# Design review: a helical minibinder against a Paenibacillus Nudix protein

The starting design was a 65-residue minibinder that laid two helices against a Nudix hydrolase domain-containing protein from Paenibacillus. All structures and binding outcomes here were computed by a model, and none was measured.

Target sequence: MKSFNHFGVYGICEREGRLLVIHKGRGAYTGRYDLPGGRLEENESLADGLVREFMEETGLSVKVRDSLGTFDFFVRYQENDFTHMHHIAALYTVDITDPQHAVTIGVFAEQDSLGMEWVDLAAITLDSASPVAVLAAGWLSGGSLSPEAGYYAEWEMKRGSM

Starting binder sequence: MTALELKIKQQENFKKGYRRLRAEKKRRGENPNKPTDEELAPAYRASDEFYEKHVKPEIEREAAQ

Backbone model:
Amino acid sequence: MKSFNHFGVYGICEREGRLLVIHKGRGAYTGRYDLPGGRLEENESLADGLVREFMEETGLSVKVRDSLGTFDFFVRYQENDFTHMHHIAALYTVDITDPQHAVTIGVFAEQDSLGMEWVDLAAITLDSASPVAVLAAGWLSGGSLSPEAGYYAEWEMKRGSM
Amino acid sequence: MTALELKIKQQENFKKGYRRLRAEKKRRGENPNKPTDEELAPAYRASDEFYEKHVKPEIEREAAQ
Repeated sequence: MKSFNHFGVYGICEREGRLLVIHKGRGAYTGRYDLPGGRLEENESLADGLVREFMEETGLSVKVRDSLGTFDFFVRYQENDFTHMHHIAALYTVDITDPQHAVTIGVFAEQDSLGMEWVDLAAITLDSASPVAVLAAGWLSGGSLSPEAGYYAEWEMKRGSM
Repeated sequence: MTALELKIKQQENFKKGYRRLRAEKKRRGENPNKPTDEELAPAYRASDEFYEKHVKPEIEREAAQ
């Protein structure tokens, strides 16, 4: 295994048993749901990066609430000379800070007005979602958070995204 | 394009608009993480128009098959 590190910040926004997710169009998680989030910009704090990524990907203004810790996953993904991505995720809960704005852009509707989606926790599986999204759904369903890395040696990207 | 591909394009279009707004706010010496509703409105309107014109019809077409 030859892996490259990918660090990002990710947010959990849950409402009535549904998790706010985005659709991945490229990378190891192509064709799957993922949590809103991503890499930091230069000179960007973890919280500022998460707020920015959330707005970029969902159109929502959020406040970072709790840090749940840092988790990592080794995912089969060919890139240059690397065979695996070491996905390192700093995970937080977030709250929508402008609920009237969220109503205006249709976030609480079942339709995907900005390319994001509210998905039932039960529909979030390794077939449908990234490992970090599955971890988040498990925690929201009453599971504990383990410090052990996840290993996905047989990971396959989905066909038909993009 | 599939409905999923159009949703991803909608998301990417909004991201580009928001990144442009952030750059403008930085040039004005304003906090790029604190956009007003008025500043965001053009990006939301464009995203809604794209959804109604392209995404929603494709979702409906795919559901009818």

Helix 1 supplied most of the interface. Near its start, L4 and I8 rested on target H23, K7 formed a salt bridge with target D112, Q10 lay against target L114, and Q11 met target E57. F14 sat among target M55, G59 and L114, followed by Y18 on target M55 and E56. R19 and R22 paired with target E56 and E41 respectively, although both also lay near the positive charge of target R52.

On helix 2, D37 sat close to target D98, L40 touched target M55, and Y51 reached target S113. Between them, Y44 hydrogen-bonded to target H101 and the backbone of target G59.

Each mutant was made from and compared with the baseline, meaning the best design up to that point.

## 1. F14->L

The F14->L change in helix 1 was predicted to be strongly affinity-reducing. The phenylalanine ring had spanned target M55, G59 and L114, and with leucine the binder could not be placed reliably. Leucine is hydrophobic too, but it lacks the broad, flat face that can lie against the backbone exposed at a glycine. That may explain the loss, though there were no dependable new contacts to inspect.

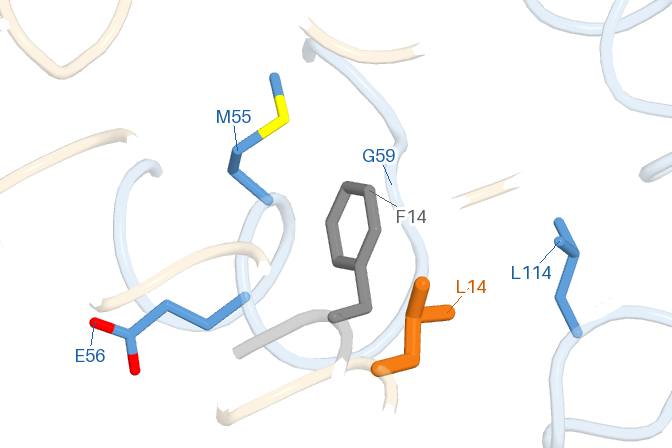
Binder F14->L beside target M55, E56, G59 and L114, with the old side chain gray, the new one orange and target residues blue. Dashes in these pictures mark polar contacts in a single prediction; the text counts only contacts that most of the models share.

## 2. D37->Q

For the D37->Q mutant, predicted affinity rose relative to the baseline. The aspartate on helix 2 had put a negative charge next to target D98. Glutamine replaced it with a neutral amide that hydrogen-bonded to the same residue, probably turning a repulsion into an attraction. The change was carried forward.

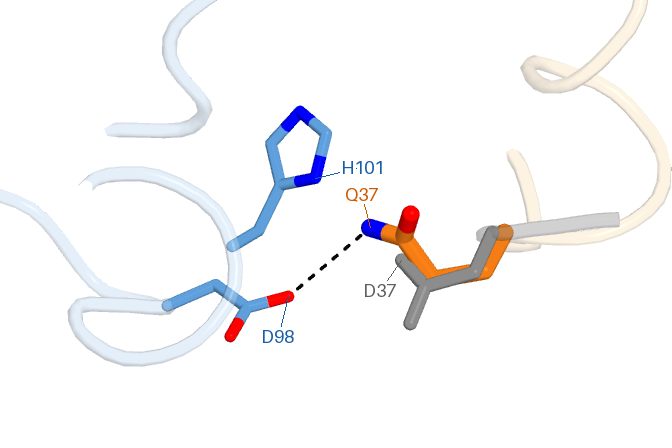
Binder D37->Q with target D98 and H101.

## 3. F14->Y

The F14->Y mutant's modelled grip on the target was much looser than before. Tyrosine kept the contacts with target G59 and L114 and added target E56, but it exchanged packing on target M55 for a hydrogen bond to that residue's backbone. Elsewhere, binder Q10 and Q11 gained backbone hydrogen bonds, while Q11 left target E57 and binder R19 lost a salt bridge with target E41. Accommodating the hydroxyl seemed to cost more than the new bonds returned.

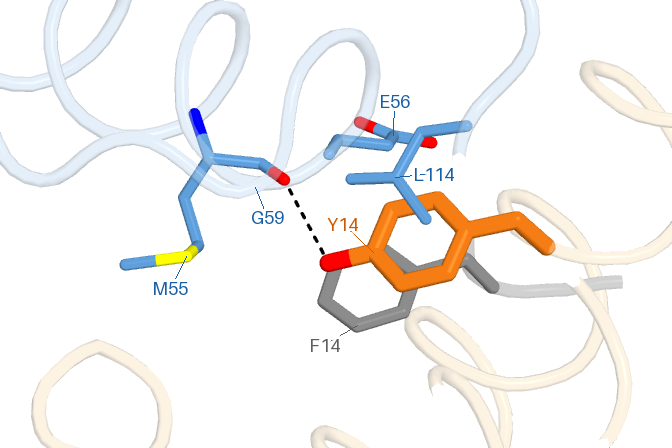
Binder F14->Y among target M55, E56, G59 and L114.

## 4. Y44->Q

The prediction for Y44->Q was a large reduction in affinity. From helix 2, tyrosine had both packed against and hydrogen-bonded to target G59 and H101. Glutamine retained only the H101 interactions. Binder Q37 also lost its bond to target D98, although binder Q10 gained one to the backbone of target S113. The long, rigid tyrosine was probably needed to bridge the two target loop residues.

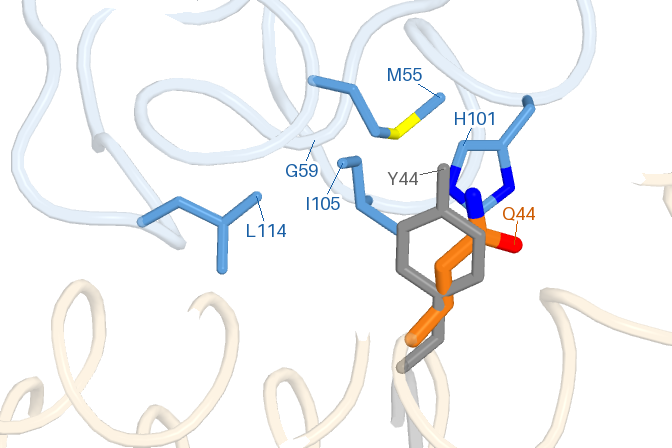
Binder Y44->Q with target M55, G59, H101, I105 and L114.

## 5. N33->T

With N33->T, computed affinity fell below the baseline. N33, in the loop between the binder's helices, had been touching and hydrogen-bonding to target D48. Threonine made no lasting contact, and the salt bridge from binder R19 to target E41 disappeared. Its hydroxyl sits closer to the backbone than asparagine's amide and may have been unable to reach the carboxylate.

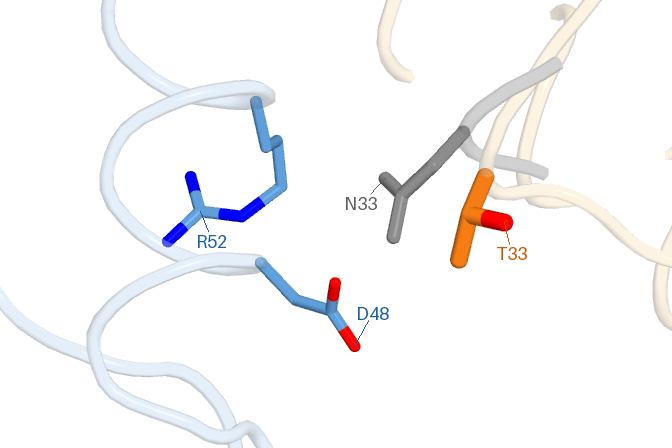
Binder N33->T near target D48 and R52.

## 6. K7->R

The K7->R mutant was expected to hold the target far less tightly. Lysine, early in helix 1, had lain against target D112 and formed a salt bridge with it. Arginine only grazed target H23, Q111, D112, G115 and M116. Since the charge was preserved, the likely problem was fitting the wide guanidinium group against this loop.

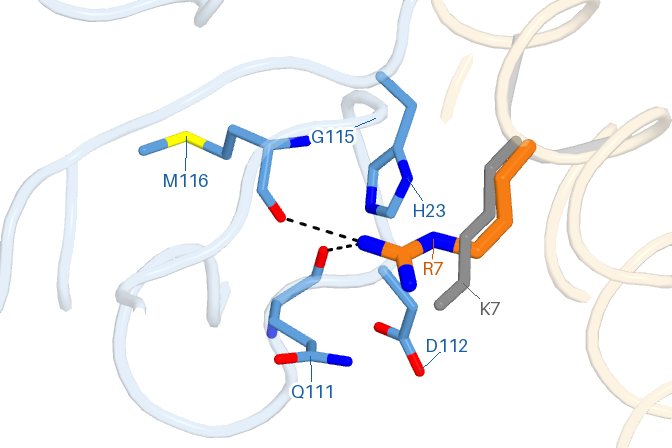
Binder K7->R with target H23, Q111, D112, G115 and M116.

## 7. Y18->L

Y18->L was modelled as sharply affinity-reducing. Tyrosine had covered target M55 and E56, whereas leucine reached only E56, and the binder moved on the surface. Binder L4 went from target H23 to G31, binder K7 switched its salt bridge from target D112 to E117, and binder Q10 bonded to the backbone of target S113. These distant effects suggested that the ring helped seat the whole of helix 1.

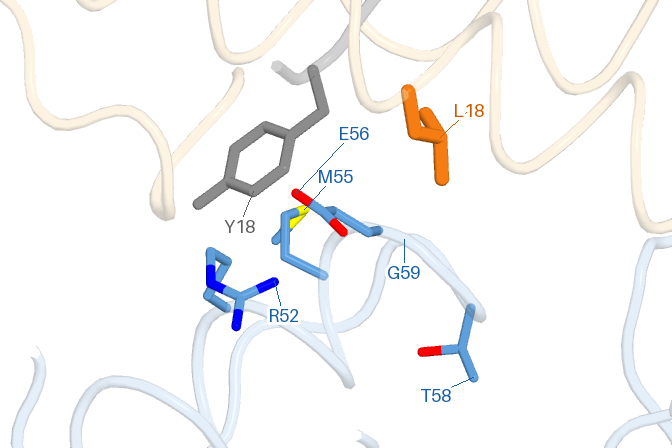
Binder Y18->L beside target R52, M55, E56, T58 and G59.

## 8. F14->L

For F14->L, now made on the baseline carrying Q37, predicted affinity dropped steeply. Without the ring against target M55, G59 and L114, the model again found no convincing arrangement of the complex. The improvement on helix 2 evidently could not make up for this loss on helix 1.

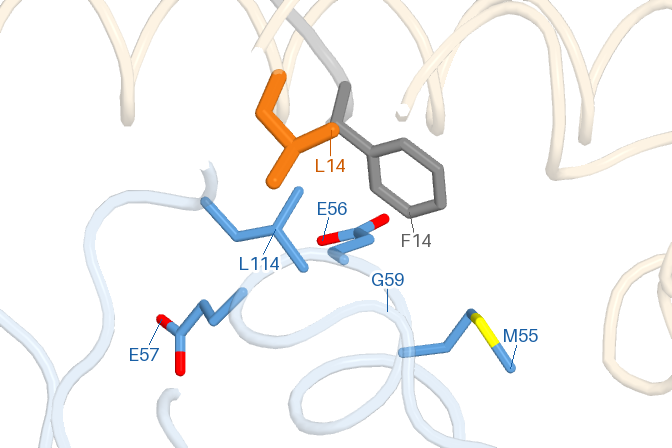
Binder F14->L with target M55, E56, E57, G59 and L114.

## 9. F14->H

The F14->H mutant's predicted hold was far weaker than the baseline's. Histidine touched target E56 and L114 and bonded to the backbone of target M55, but gave up the packing on M55 and G59. Binder K7 turned from target D112 to H23 and E117, and binder Q11 lost target E57. As with tyrosine, a ring bearing a polar group appeared to be a poor substitute for a nonpolar one.

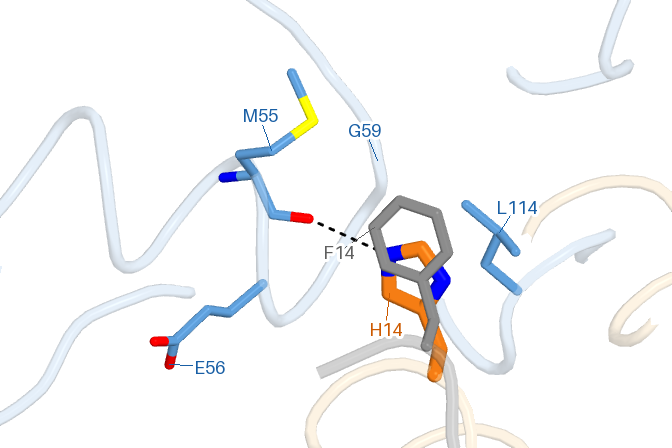
Binder F14->H among target M55, E56, G59 and L114.

## 10. Q11->E

The Q11->E change was computed to reduce affinity greatly. Glutamine on helix 1 had rested against target E57, and the glutamate mutant had no trustworthy placement. The two side chains are almost the same shape, so repulsion between the new carboxylate and target E57 was the simplest explanation.

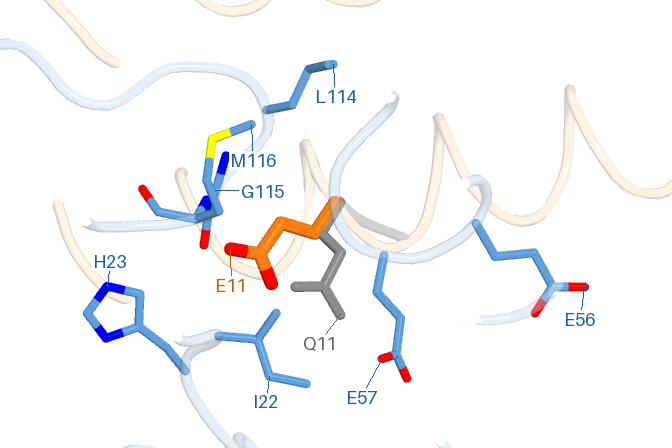
Binder Q11->E, laid onto the earlier design's pose, with target I22, H23, E56, E57 and L114.

## 11. F14->V

For the F14->V mutant, expected affinity fell far below the baseline. As with leucine, no reliable bound structure emerged. Valine is probably too short to span target M55, G59 and L114 as the ring had, and its branching next to the backbone also suits helices poorly.

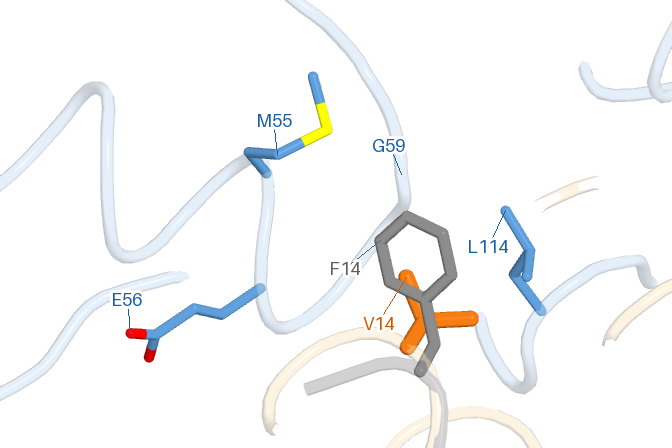
Binder F14->V, laid onto the earlier design's pose, with target M55, E56, G59 and L114.

## 12. Q37->L

The Q37->L mutant's modelled grip was about as tight as before. Leucine gave up the hydrogen bond to target D98 and leaned on target H101 instead. Two quite different neutral residues thus served similarly, suggesting that much of the earlier gain came from removing aspartate's charge. The baseline kept Q37.

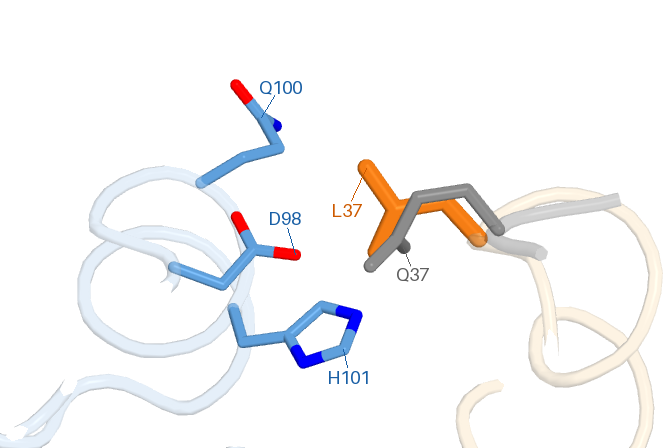
Binder Q37->L near target D98, Q100 and H101.

## 13. Q10->N

Q10->N was predicted to be affinity-enhancing. Glutamine on helix 1 had rested on target L114, while asparagine, one methylene shorter, hydrogen-bonded to the backbone of target S113. Binder K7 gained contact with target G115 and binder Y51 with target S113, although binder Q37 lost its bond to target D98. The shorter amide may have let both helices settle against this target loop. N10 joined Q37 in the baseline.

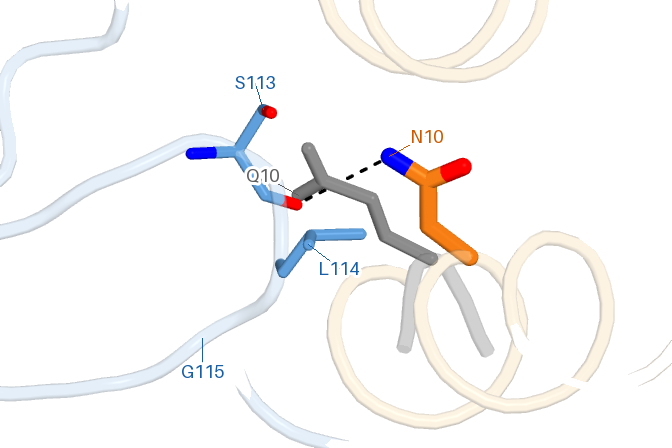
Binder Q10->N with target S113, L114 and G115.

## 14. F14->Q

With F14->Q, computed affinity declined sharply. Of the ring's partners, glutamine kept target L114 and lost M55 and G59. Binder N33 also came away from target D48, and binder R19 moved away from the like charge of target R52. A flexible, polar side chain presumably could not replace the ring's nonpolar surface.

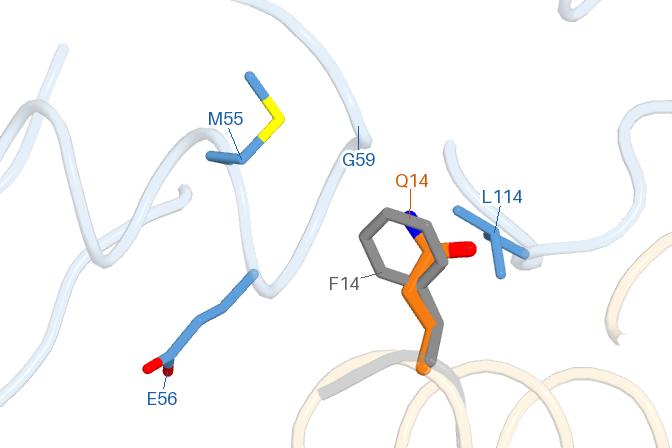
Binder F14->Q beside target M55, E56, G59 and L114.

## 15. K7->N

The K7->N mutant's predicted grip was much looser than the baseline's. Here lysine had been lying against target G115, and asparagine merely brushed target S113, L114 and G115. A new bond from binder Q11 to the backbone of target L114 did not compensate. Together with the arginine result, this pointed to a need for lysine's long, slender shape, perhaps alongside its charge.

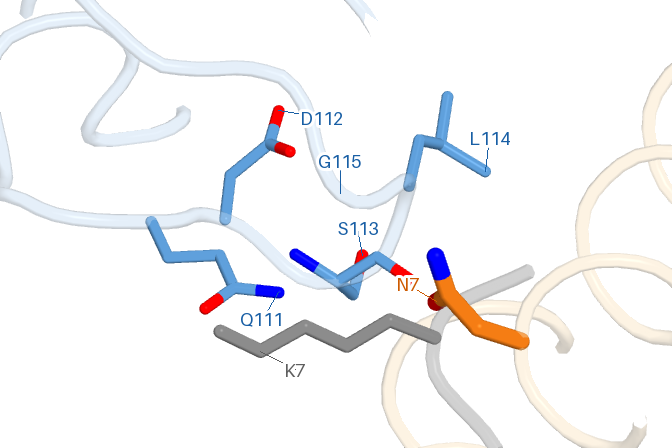
Binder K7->N with target Q111, D112, S113, L114 and G115.

## 16. L4->V

The L4->V change was modelled as roughly affinity-neutral. Near the start of helix 1, valine rested on target H23 as leucine had, so a smaller hydrophobic residue seemed sufficient. Binder R22 lost its salt bridge with target E41 and binder N33 its packing on target D48, without an evident cost. The baseline kept L4.

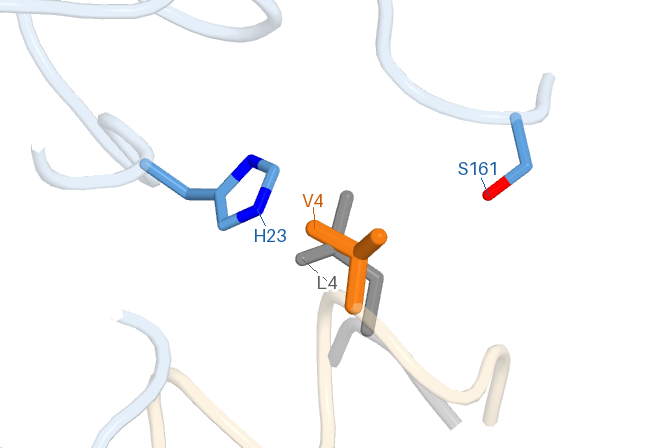
Binder L4->V near target H23 and S161.

## 17. Q11->R

For the Q11->R mutant, predicted affinity rose above the baseline. Glutamine had packed only against target E57. Arginine kept that contact, extended to target I22 and L114, and hydrogen-bonded to the backbone of target H23. Binder K7 also gained a bond to the backbone of target D112 and contact with target S113. The longer reach probably helped, and a positive charge should suit the vicinity of target E57, although no salt bridge was seen there. The change was kept.

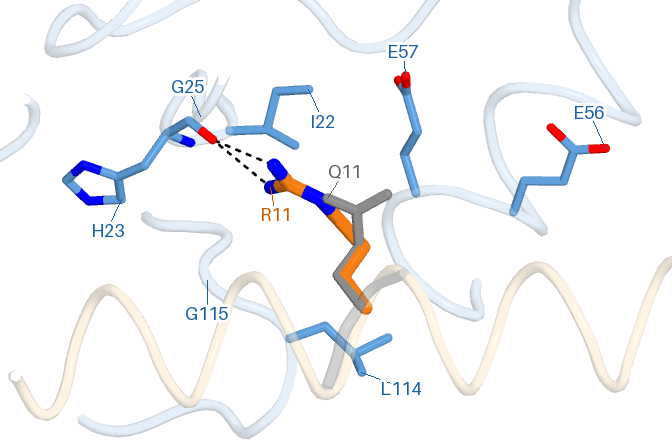
Binder Q11->R with target I22, H23, G25, E56, E57, L114 and G115.

## The final design and what the target favors

The best design combined D37->Q, Q10->N and Q11->R. Its predicted binding was far better than the starting design's, with a confidently modelled interface in which binder Q37 again bonded to target D98.

Final binder sequence: MTALELKIKNRENFKKGYRRLRAEKKRRGENPNKPTQEELAPAYRASDEFYEKHVKPEIEREAAQ

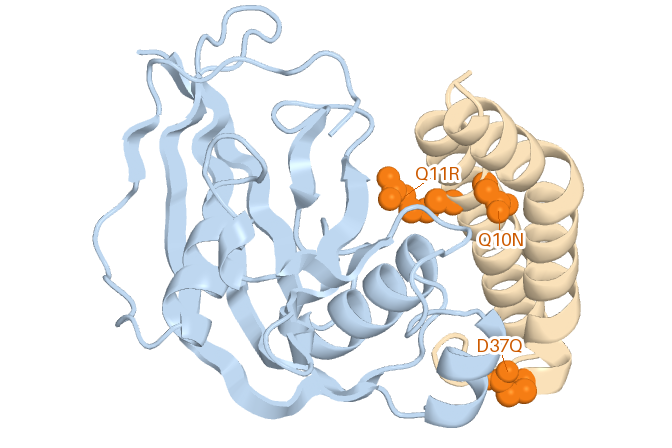
The final complex, with the target pale blue, the binder pale orange and the side chains that differ from the start as orange spheres.

The predictions favored an aromatic core on the binder: F14 against target M55, G59 and L114, Y18 across target M55 and E56, and Y44 bridging target G59 and H101. Around it they preferred lysine at binder position 7, a short amide at 10 and arginine at 11, all bonding to target backbone in the final model. They also favored asparagine over threonine at binder position 33 and a neutral residue at 37, while position 4 accepted leucine or valine.

The same predictions argued against acidic side chains facing target E57 or D98, and against trading the binder's core rings for the smaller residues tried. Even the conservative-looking F14->Y and K7->R were strongly disfavored, and new hydrogen bonds did not make up for lost packing in the aromatic core.